The target is a DarT1-associated NADAR antitoxin family protein from Oscillospiraceae.

Target sequence: MKLSAFRLRLNGYTLENVFQSAKVFEKGGPYSDLLEVPPKEAKRDERLRTSGPLTGFRCQEGEFPLIPRTVFYDYIYISAVRQSLSGDEMRAVSEYNYFTDIEFNPAKSVNTQAGAVSIIKLMLEEYGRLPDFSGEEFIRWHREHVVYGQSLGIPASGRAKRQEM

Starting binder sequence: EEEEEEEEEDRVYLTISFYDKRGRIHEIHFYLTRRELRRKLREMLKNSKLIIIEDEDEDDRRKLKKILKTLEEEEEEEEQ

All structures and effects described here are predictions, with no binding measurements behind them.

## Trial 1: positions 31, 54, 57 and 63

Predicted affinity falls sharply when the binder's tyrosine 31 changes to phenylalanine, glutamate 54 to glutamine, aspartate 57 to glutamate and lysine 63 to leucine. In the parent, here the starting design, Tyr31 pairs with the target's Leu152, the Glu54 backbone bonds to its Ser4 and Gln113, and Lys63 touches its Phe104. The variant cannot be placed reliably, and no single change can be blamed.

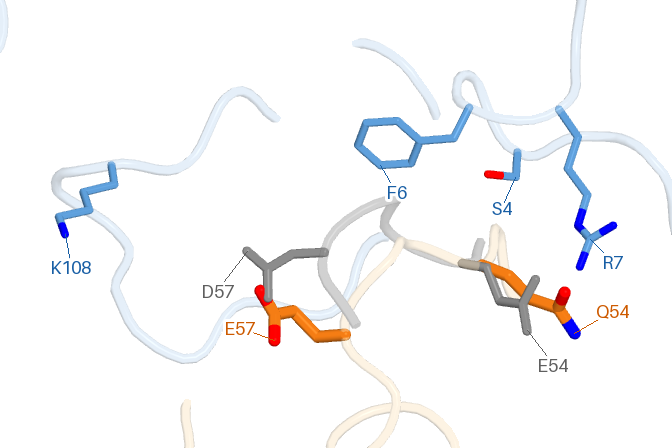
Glutamate 54 to glutamine and aspartate 57 to glutamate near the target's Ser4, Phe6, Arg7 and Lys108, with old side chains gray, new ones orange and target residues blue. Throughout, dashed lines are the polar contacts of just the one model drawn; some don't hold up in repeat predictions, and the text doesn't count them.

## Trial 2: position 29

Changing histidine 29 to glycine seems to leave modelled complex formation unaffected. This second-strand position gives up backbone hydrogen bonds to the target's Gln150 and Leu152 and contact with Ile154, suggesting that these interactions contribute little. The parent stays.

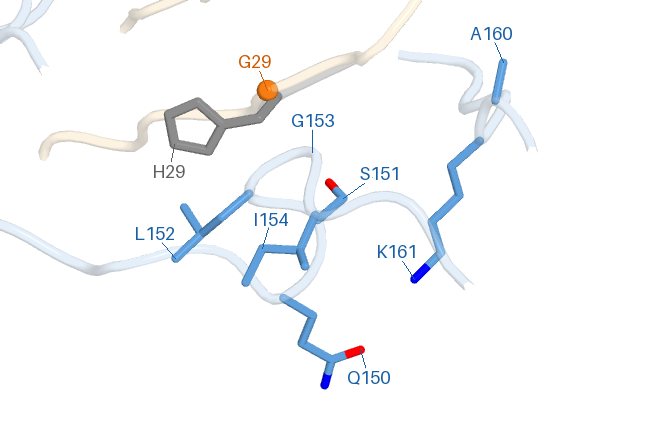
Histidine 29 to glycine beside the target's Gln150 to Ile154.

## Trial 3: position 49

The lysine 49 to arginine variant is predicted to bind about as well as the parent, which is retained. Both long, positive side chains lie against the target's Tyr96, and this third-strand position keeps its backbone pairing with Asn97 and Tyr98.

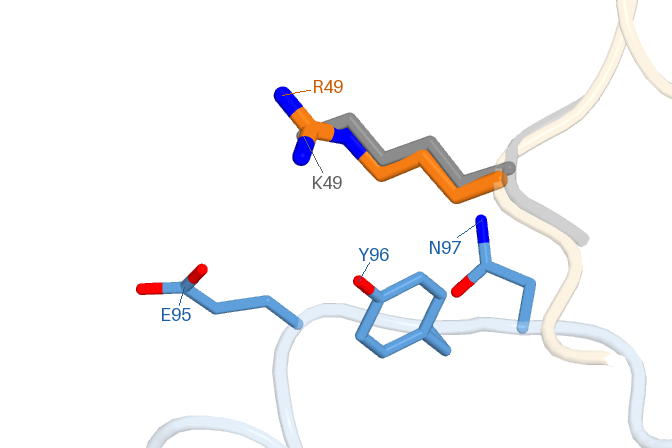
Lysine 49 to arginine beside the target's Glu95, Tyr96 and Asn97.

## Trial 4: position 55

Computed affinity drops steeply on changing aspartate 55 to tyrosine. The parent's loop aspartate sits near the target's like-charged Glu103, yet removing that charge leaves no dependable model of the complex. A bulky aromatic ring may fit poorly here, and the change is discarded.

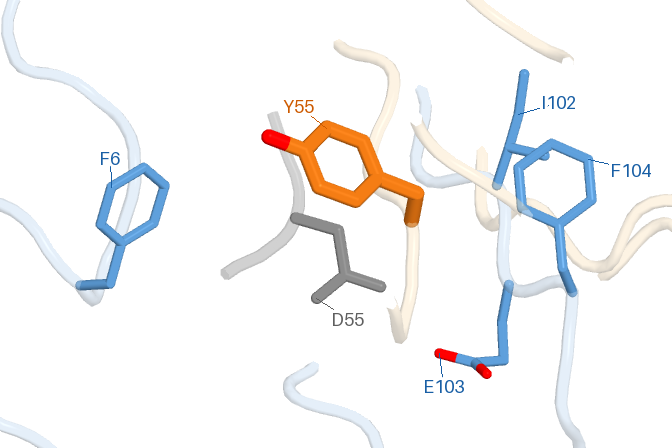
Aspartate 55 to tyrosine, overlaid on the parent's pose near the target's Phe6, Glu103 and Phe104.

## Trial 5: position 56

Changing glutamate 56 to arginine is predicted to disfavor complex formation strongly. The loop glutamate rests against the target's Phe6, whereas the variant has no credible placement. Charge reversal may be responsible, though that contact alone does not explain the loss. The parent stands.

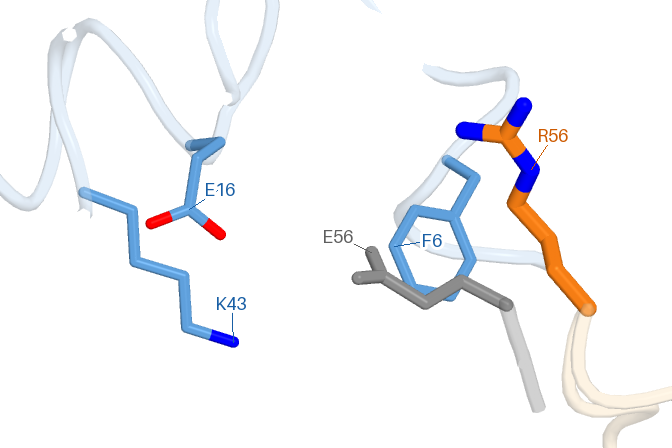
Glutamate 56 to arginine with the target's Phe6, Glu16 and Lys43.

## Trial 6: positions 30, 54 and 56

With phenylalanine 30 changed to threonine, glutamate 54 to leucine and glutamate 56 to glycine, the binder is expected to bind far less well. The changes remove a ring touching the target's Leu152 and two acidic side chains from the loop beside its Ser4 and Phe6. No reliable complex emerges to separate their effects, and none is kept.

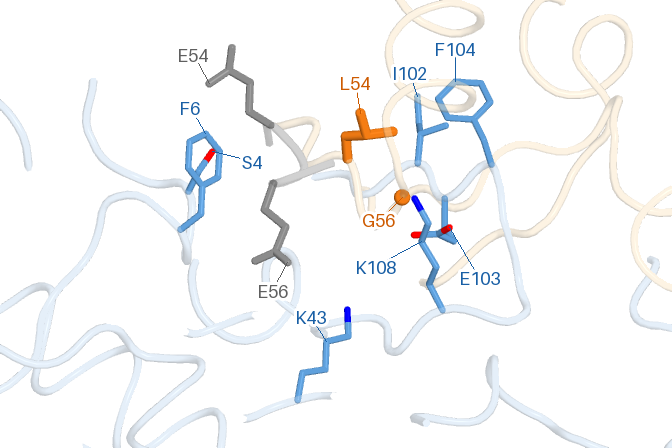
Glutamate 54 to leucine and glutamate 56 to glycine, overlaid on the parent's pose near the target's Ser4 and Phe6.

## Trial 7: position 48

Predicted affinity increases on changing serine 48 to glycine. This loop position largely withdraws from the target's Tyr98, while the binder's Ile53 gains contact with the target's Ser4. Glycine's backbone freedom may ease the turn into the third strand. The variant becomes the parent.

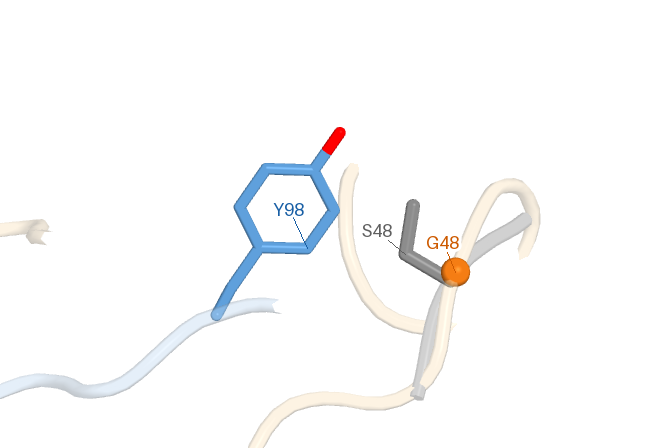
Serine 48 to glycine beside the target's Tyr98.

## Trial 8: position 37

Changing leucine 37 to asparagine seems to disfavor the modelled complex strongly. Leucine, on the first helix, meets the target's Ile102, whereas polar asparagine finds no lasting partner. The binder shifts, and its Tyr13 and Thr15 lose backbone pairing with the target's Glu103 and Asp101. Hydrophobic packing here probably holds the first strand in place, and leucine is retained.

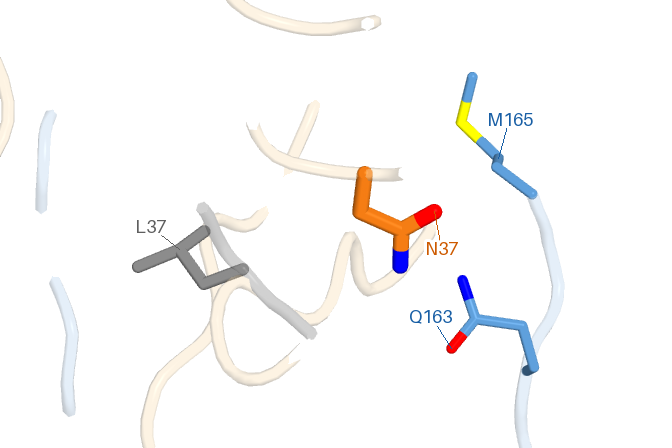
Leucine 37 to asparagine near the target's Gln163 and Met165, with the parent overlaid on the new pose.

## Trial 9: positions 24, 28, 55 and 56

The variant changing arginine 24 to phenylalanine, isoleucine 28 to glutamate, aspartate 55 to tyrosine and glutamate 56 to aspartate is predicted to be much less able to bind. In the parent, Arg24 touches the target's Val147 and Ile28 its Leu152. The variant's placement is uncertain, and Tyr55, already damaging alone, could account for the result. The parent stays.

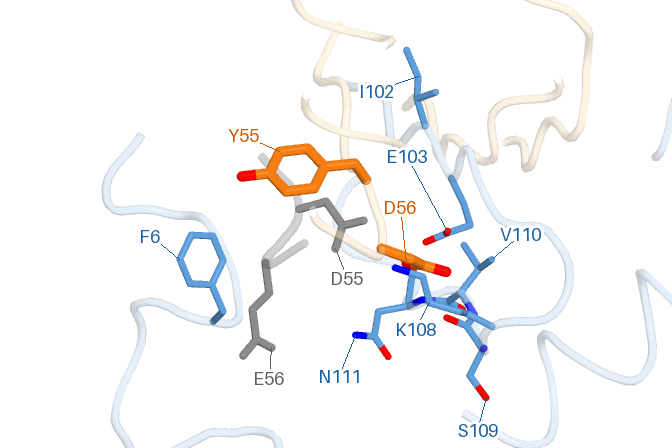
Aspartate 55 to tyrosine and glutamate 56 to aspartate, overlaid on the parent's pose near the target's Phe6, Glu103 and Lys108.

## Trial 10: positions 19, 25, 51 and 55

Computed affinity rises on changing tyrosine 19 to valine, isoleucine 25 to valine, isoleucine 51 to phenylalanine and aspartate 55 to arginine. Val19 loses a hydrogen bond to the target's Glu125 but stays against its Lys121 and Leu122, and Val25 preserves the old contacts. The larger Phe51 additionally reaches the target's Met1 and Leu3, while Arg55 replaces like-charge proximity with salt bridges to its Asp101 and Glu103. Added packing and complementary charge are plausible causes, though neither is isolated. All four changes carry forward.

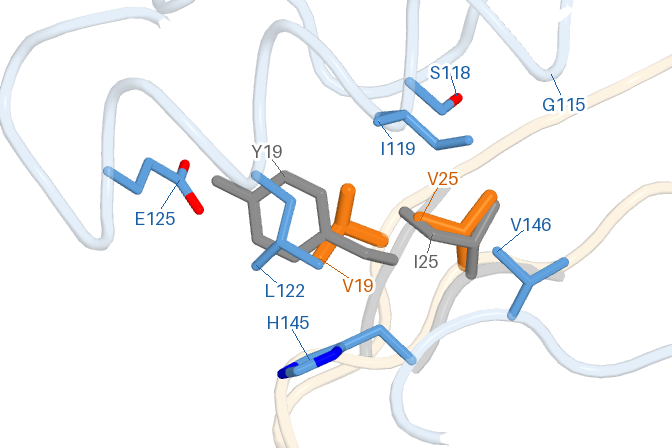
Isoleucine 25 to valine and tyrosine 19 to valine near the target's Ser118, Leu122, Glu125 and Val146.

## Trial 11: positions 30, 50 and 64

Changing phenylalanine 30 to methionine, leucine 50 to glutamine and leucine 64 to phenylalanine is predicted to disfavor complex formation. Met30 reaches the target's Leu152 and Phe64 its Ile102, while Gln50 trades nonpolar contact with its Thr100 for a hydrogen bond. The binder's Val16-containing later designs aside, the immediate cost is that its Ile16 and Phe51 each lose an interaction with that threonine. This patch may prefer hydrophobic cover, although the changes cannot be separated. None is kept.

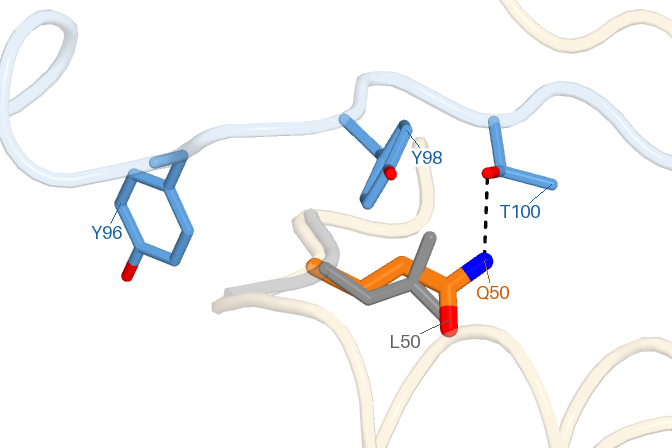
Leucine 50 to glutamine beside the target's Tyr96, Tyr98 and Thr100.

## Trial 12: position 30

The phenylalanine 30 to tyrosine variant is expected to bind about as well as the parent, which remains. Phenylalanine has no persistent target contact in this parent, and tyrosine only grazes the target's Leu152 and Ile154, so the hydroxyl apparently adds little.

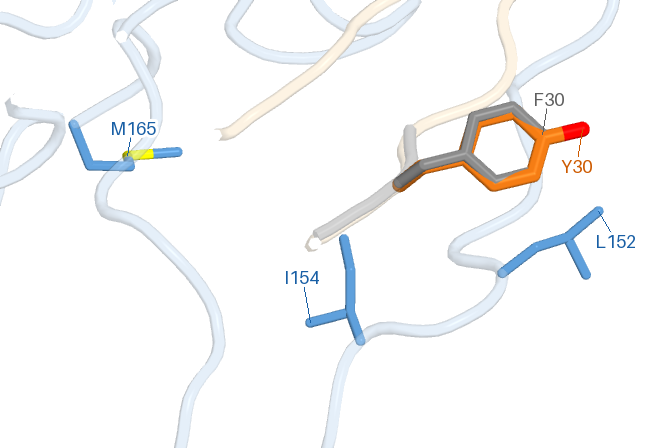
Phenylalanine 30 to tyrosine near the target's Leu152, Ile154 and Met165.

## Trial 13: positions 18, 27, 53 and 57

Predicted affinity is maintained on changing phenylalanine 18 to asparagine, glutamate 27 to arginine, isoleucine 53 to tyrosine and aspartate 57 to histidine. Arg27 gains a salt bridge to the target's Asp74 and hydrogen bonds to its Thr70 and Tyr148, and Tyr53 bonds to its Ala5 backbone. However, Asn18 loosens contact with the target's Tyr98, and His57 gives up a salt bridge to its Lys108. Gains and losses may cancel, and the parent stays.

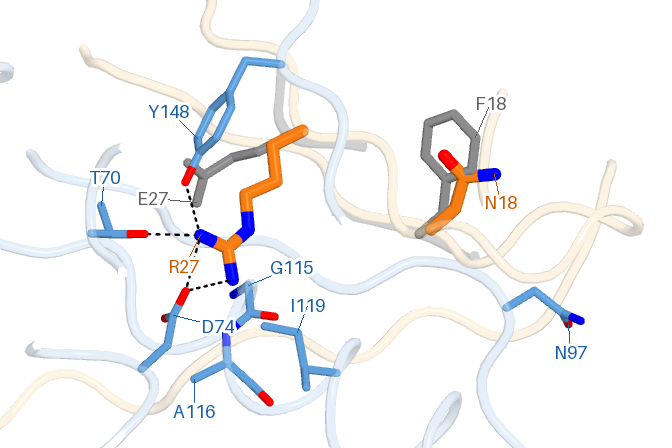
Glutamate 27 to arginine and phenylalanine 18 to asparagine with the target's Thr70, Asp74, Asn97 and Tyr148.

## Trial 14: positions 25, 27, 55 and 67

Changing valine 25 to isoleucine, glutamate 27 to aspartate, arginine 55 to methionine and isoleucine 67 to threonine strongly disfavors the predicted complex. Methionine cannot make arginine's salt bridges, and threonine offers less nonpolar surface to the target's Phe104. Either could matter, but without a trustworthy model the cause stays open. The variant is discarded.

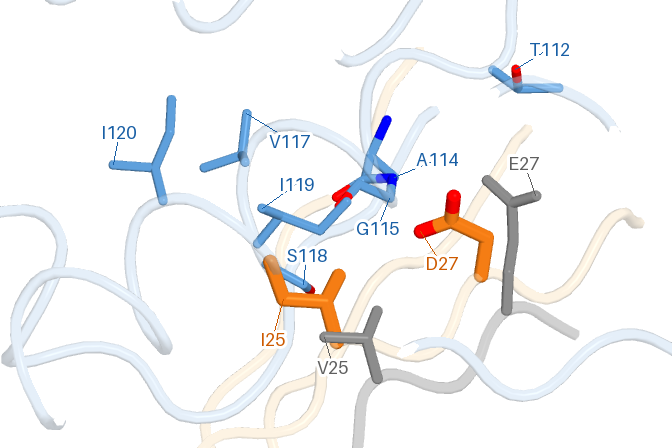
Valine 25 to isoleucine and glutamate 27 to aspartate, overlaid on the parent's pose near the target's Thr112, Gly115, Ser118 and Ile119.

## Trial 15: positions 16, 18 and 60

With isoleucine 16 changed to valine, phenylalanine 18 to tyrosine and aspartate 60 to glutamine, the binder is expected to be better able to bind. Val16 and Tyr18 keep contact with the target's Thr100 and Tyr98, respectively. On the second helix, Gln60 retains aspartate's interactions with the target's Phe104 and adds a hydrogen bond to its Glu103. A neutral amide plausibly suits this acidic neighbor, though it is not tested alone. The variant becomes the parent.

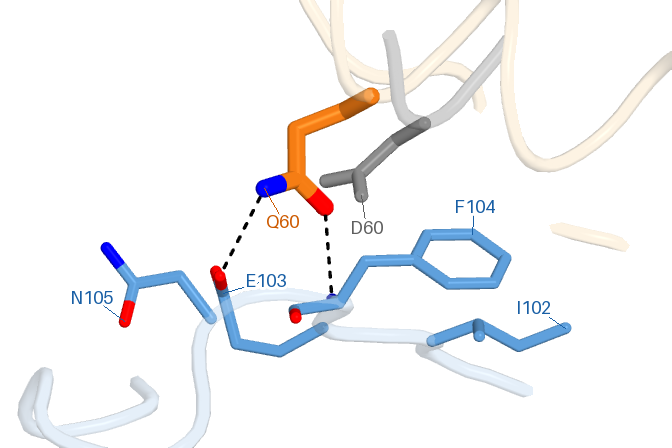
Aspartate 60 to glutamine beside the target's Ile102 to Asn105.

## Trial 16: positions 11, 13 and 17

Computed affinity holds steady on changing arginine 11 to glutamate, tyrosine 13 to serine and serine 17 to glycine. Glu11 gains a salt bridge to the target's Arg159. Ser13 and Gly17 lose contact with its Val110 and Ala114 but preserve backbone pairing with its Glu103 and Phe99, which may matter more than these side chains. The parent is retained.

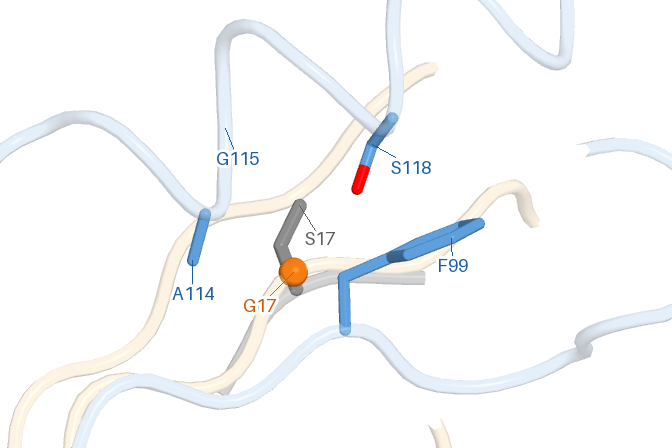
Serine 17 to glycine near the target's Phe99, Ala114, Gly115 and Ser118.

## What the target favors

The best design comes from trial 15, incorporates trials 7 and 10, and is predicted to bind far better than the start.

Final binder sequence: EEEEEEEEEDRVYLTVSYVDKRGRVHEIHFYLTRRELRRKLREMLKNGKLFIIEREDEDQRRKLKKILKTLEEEEEEEEQ

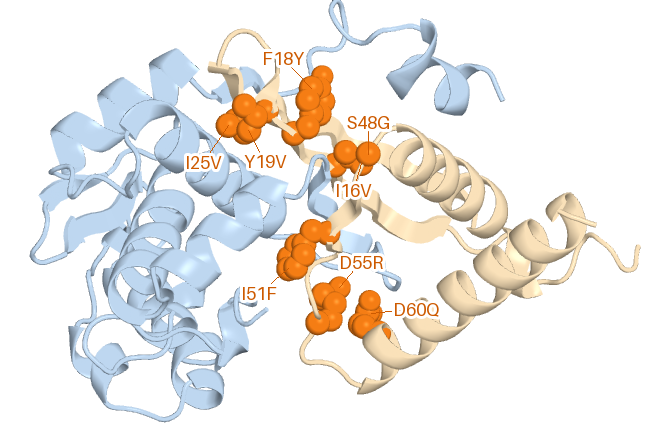
The final complex, with the target pale blue, the binder pale orange and side chains differing from the start as orange spheres.

The predictions favor an interface built on strand pairing. Binder positions 13, 15, 17, 49, 51 and 53 pair with the target's Asn97 to Glu103, and positions 25 and 27 with its His145 to Gly149. Nonpolar side chains support this arrangement: the binder's Leu37, Leu64 and Ile67 lie by the target's Phe104, Leu50 by Tyr98 and Thr100, Phe51 by Met1 and Leu3, and Val19 and Val25 by Leu122.

Glycine is favored at binder position 48. Positive Arg55 and neutral Gln60 appear to suit the target's acidic Glu103, although both arrive alongside other changes. Binder positions 29, 30 and 49 tolerate the single changes tried. The predictions argue against asparagine at 37, tyrosine at 55 and arginine at 56, and for keeping Glu54 and Glu56, since every variant replacing either fares far worse.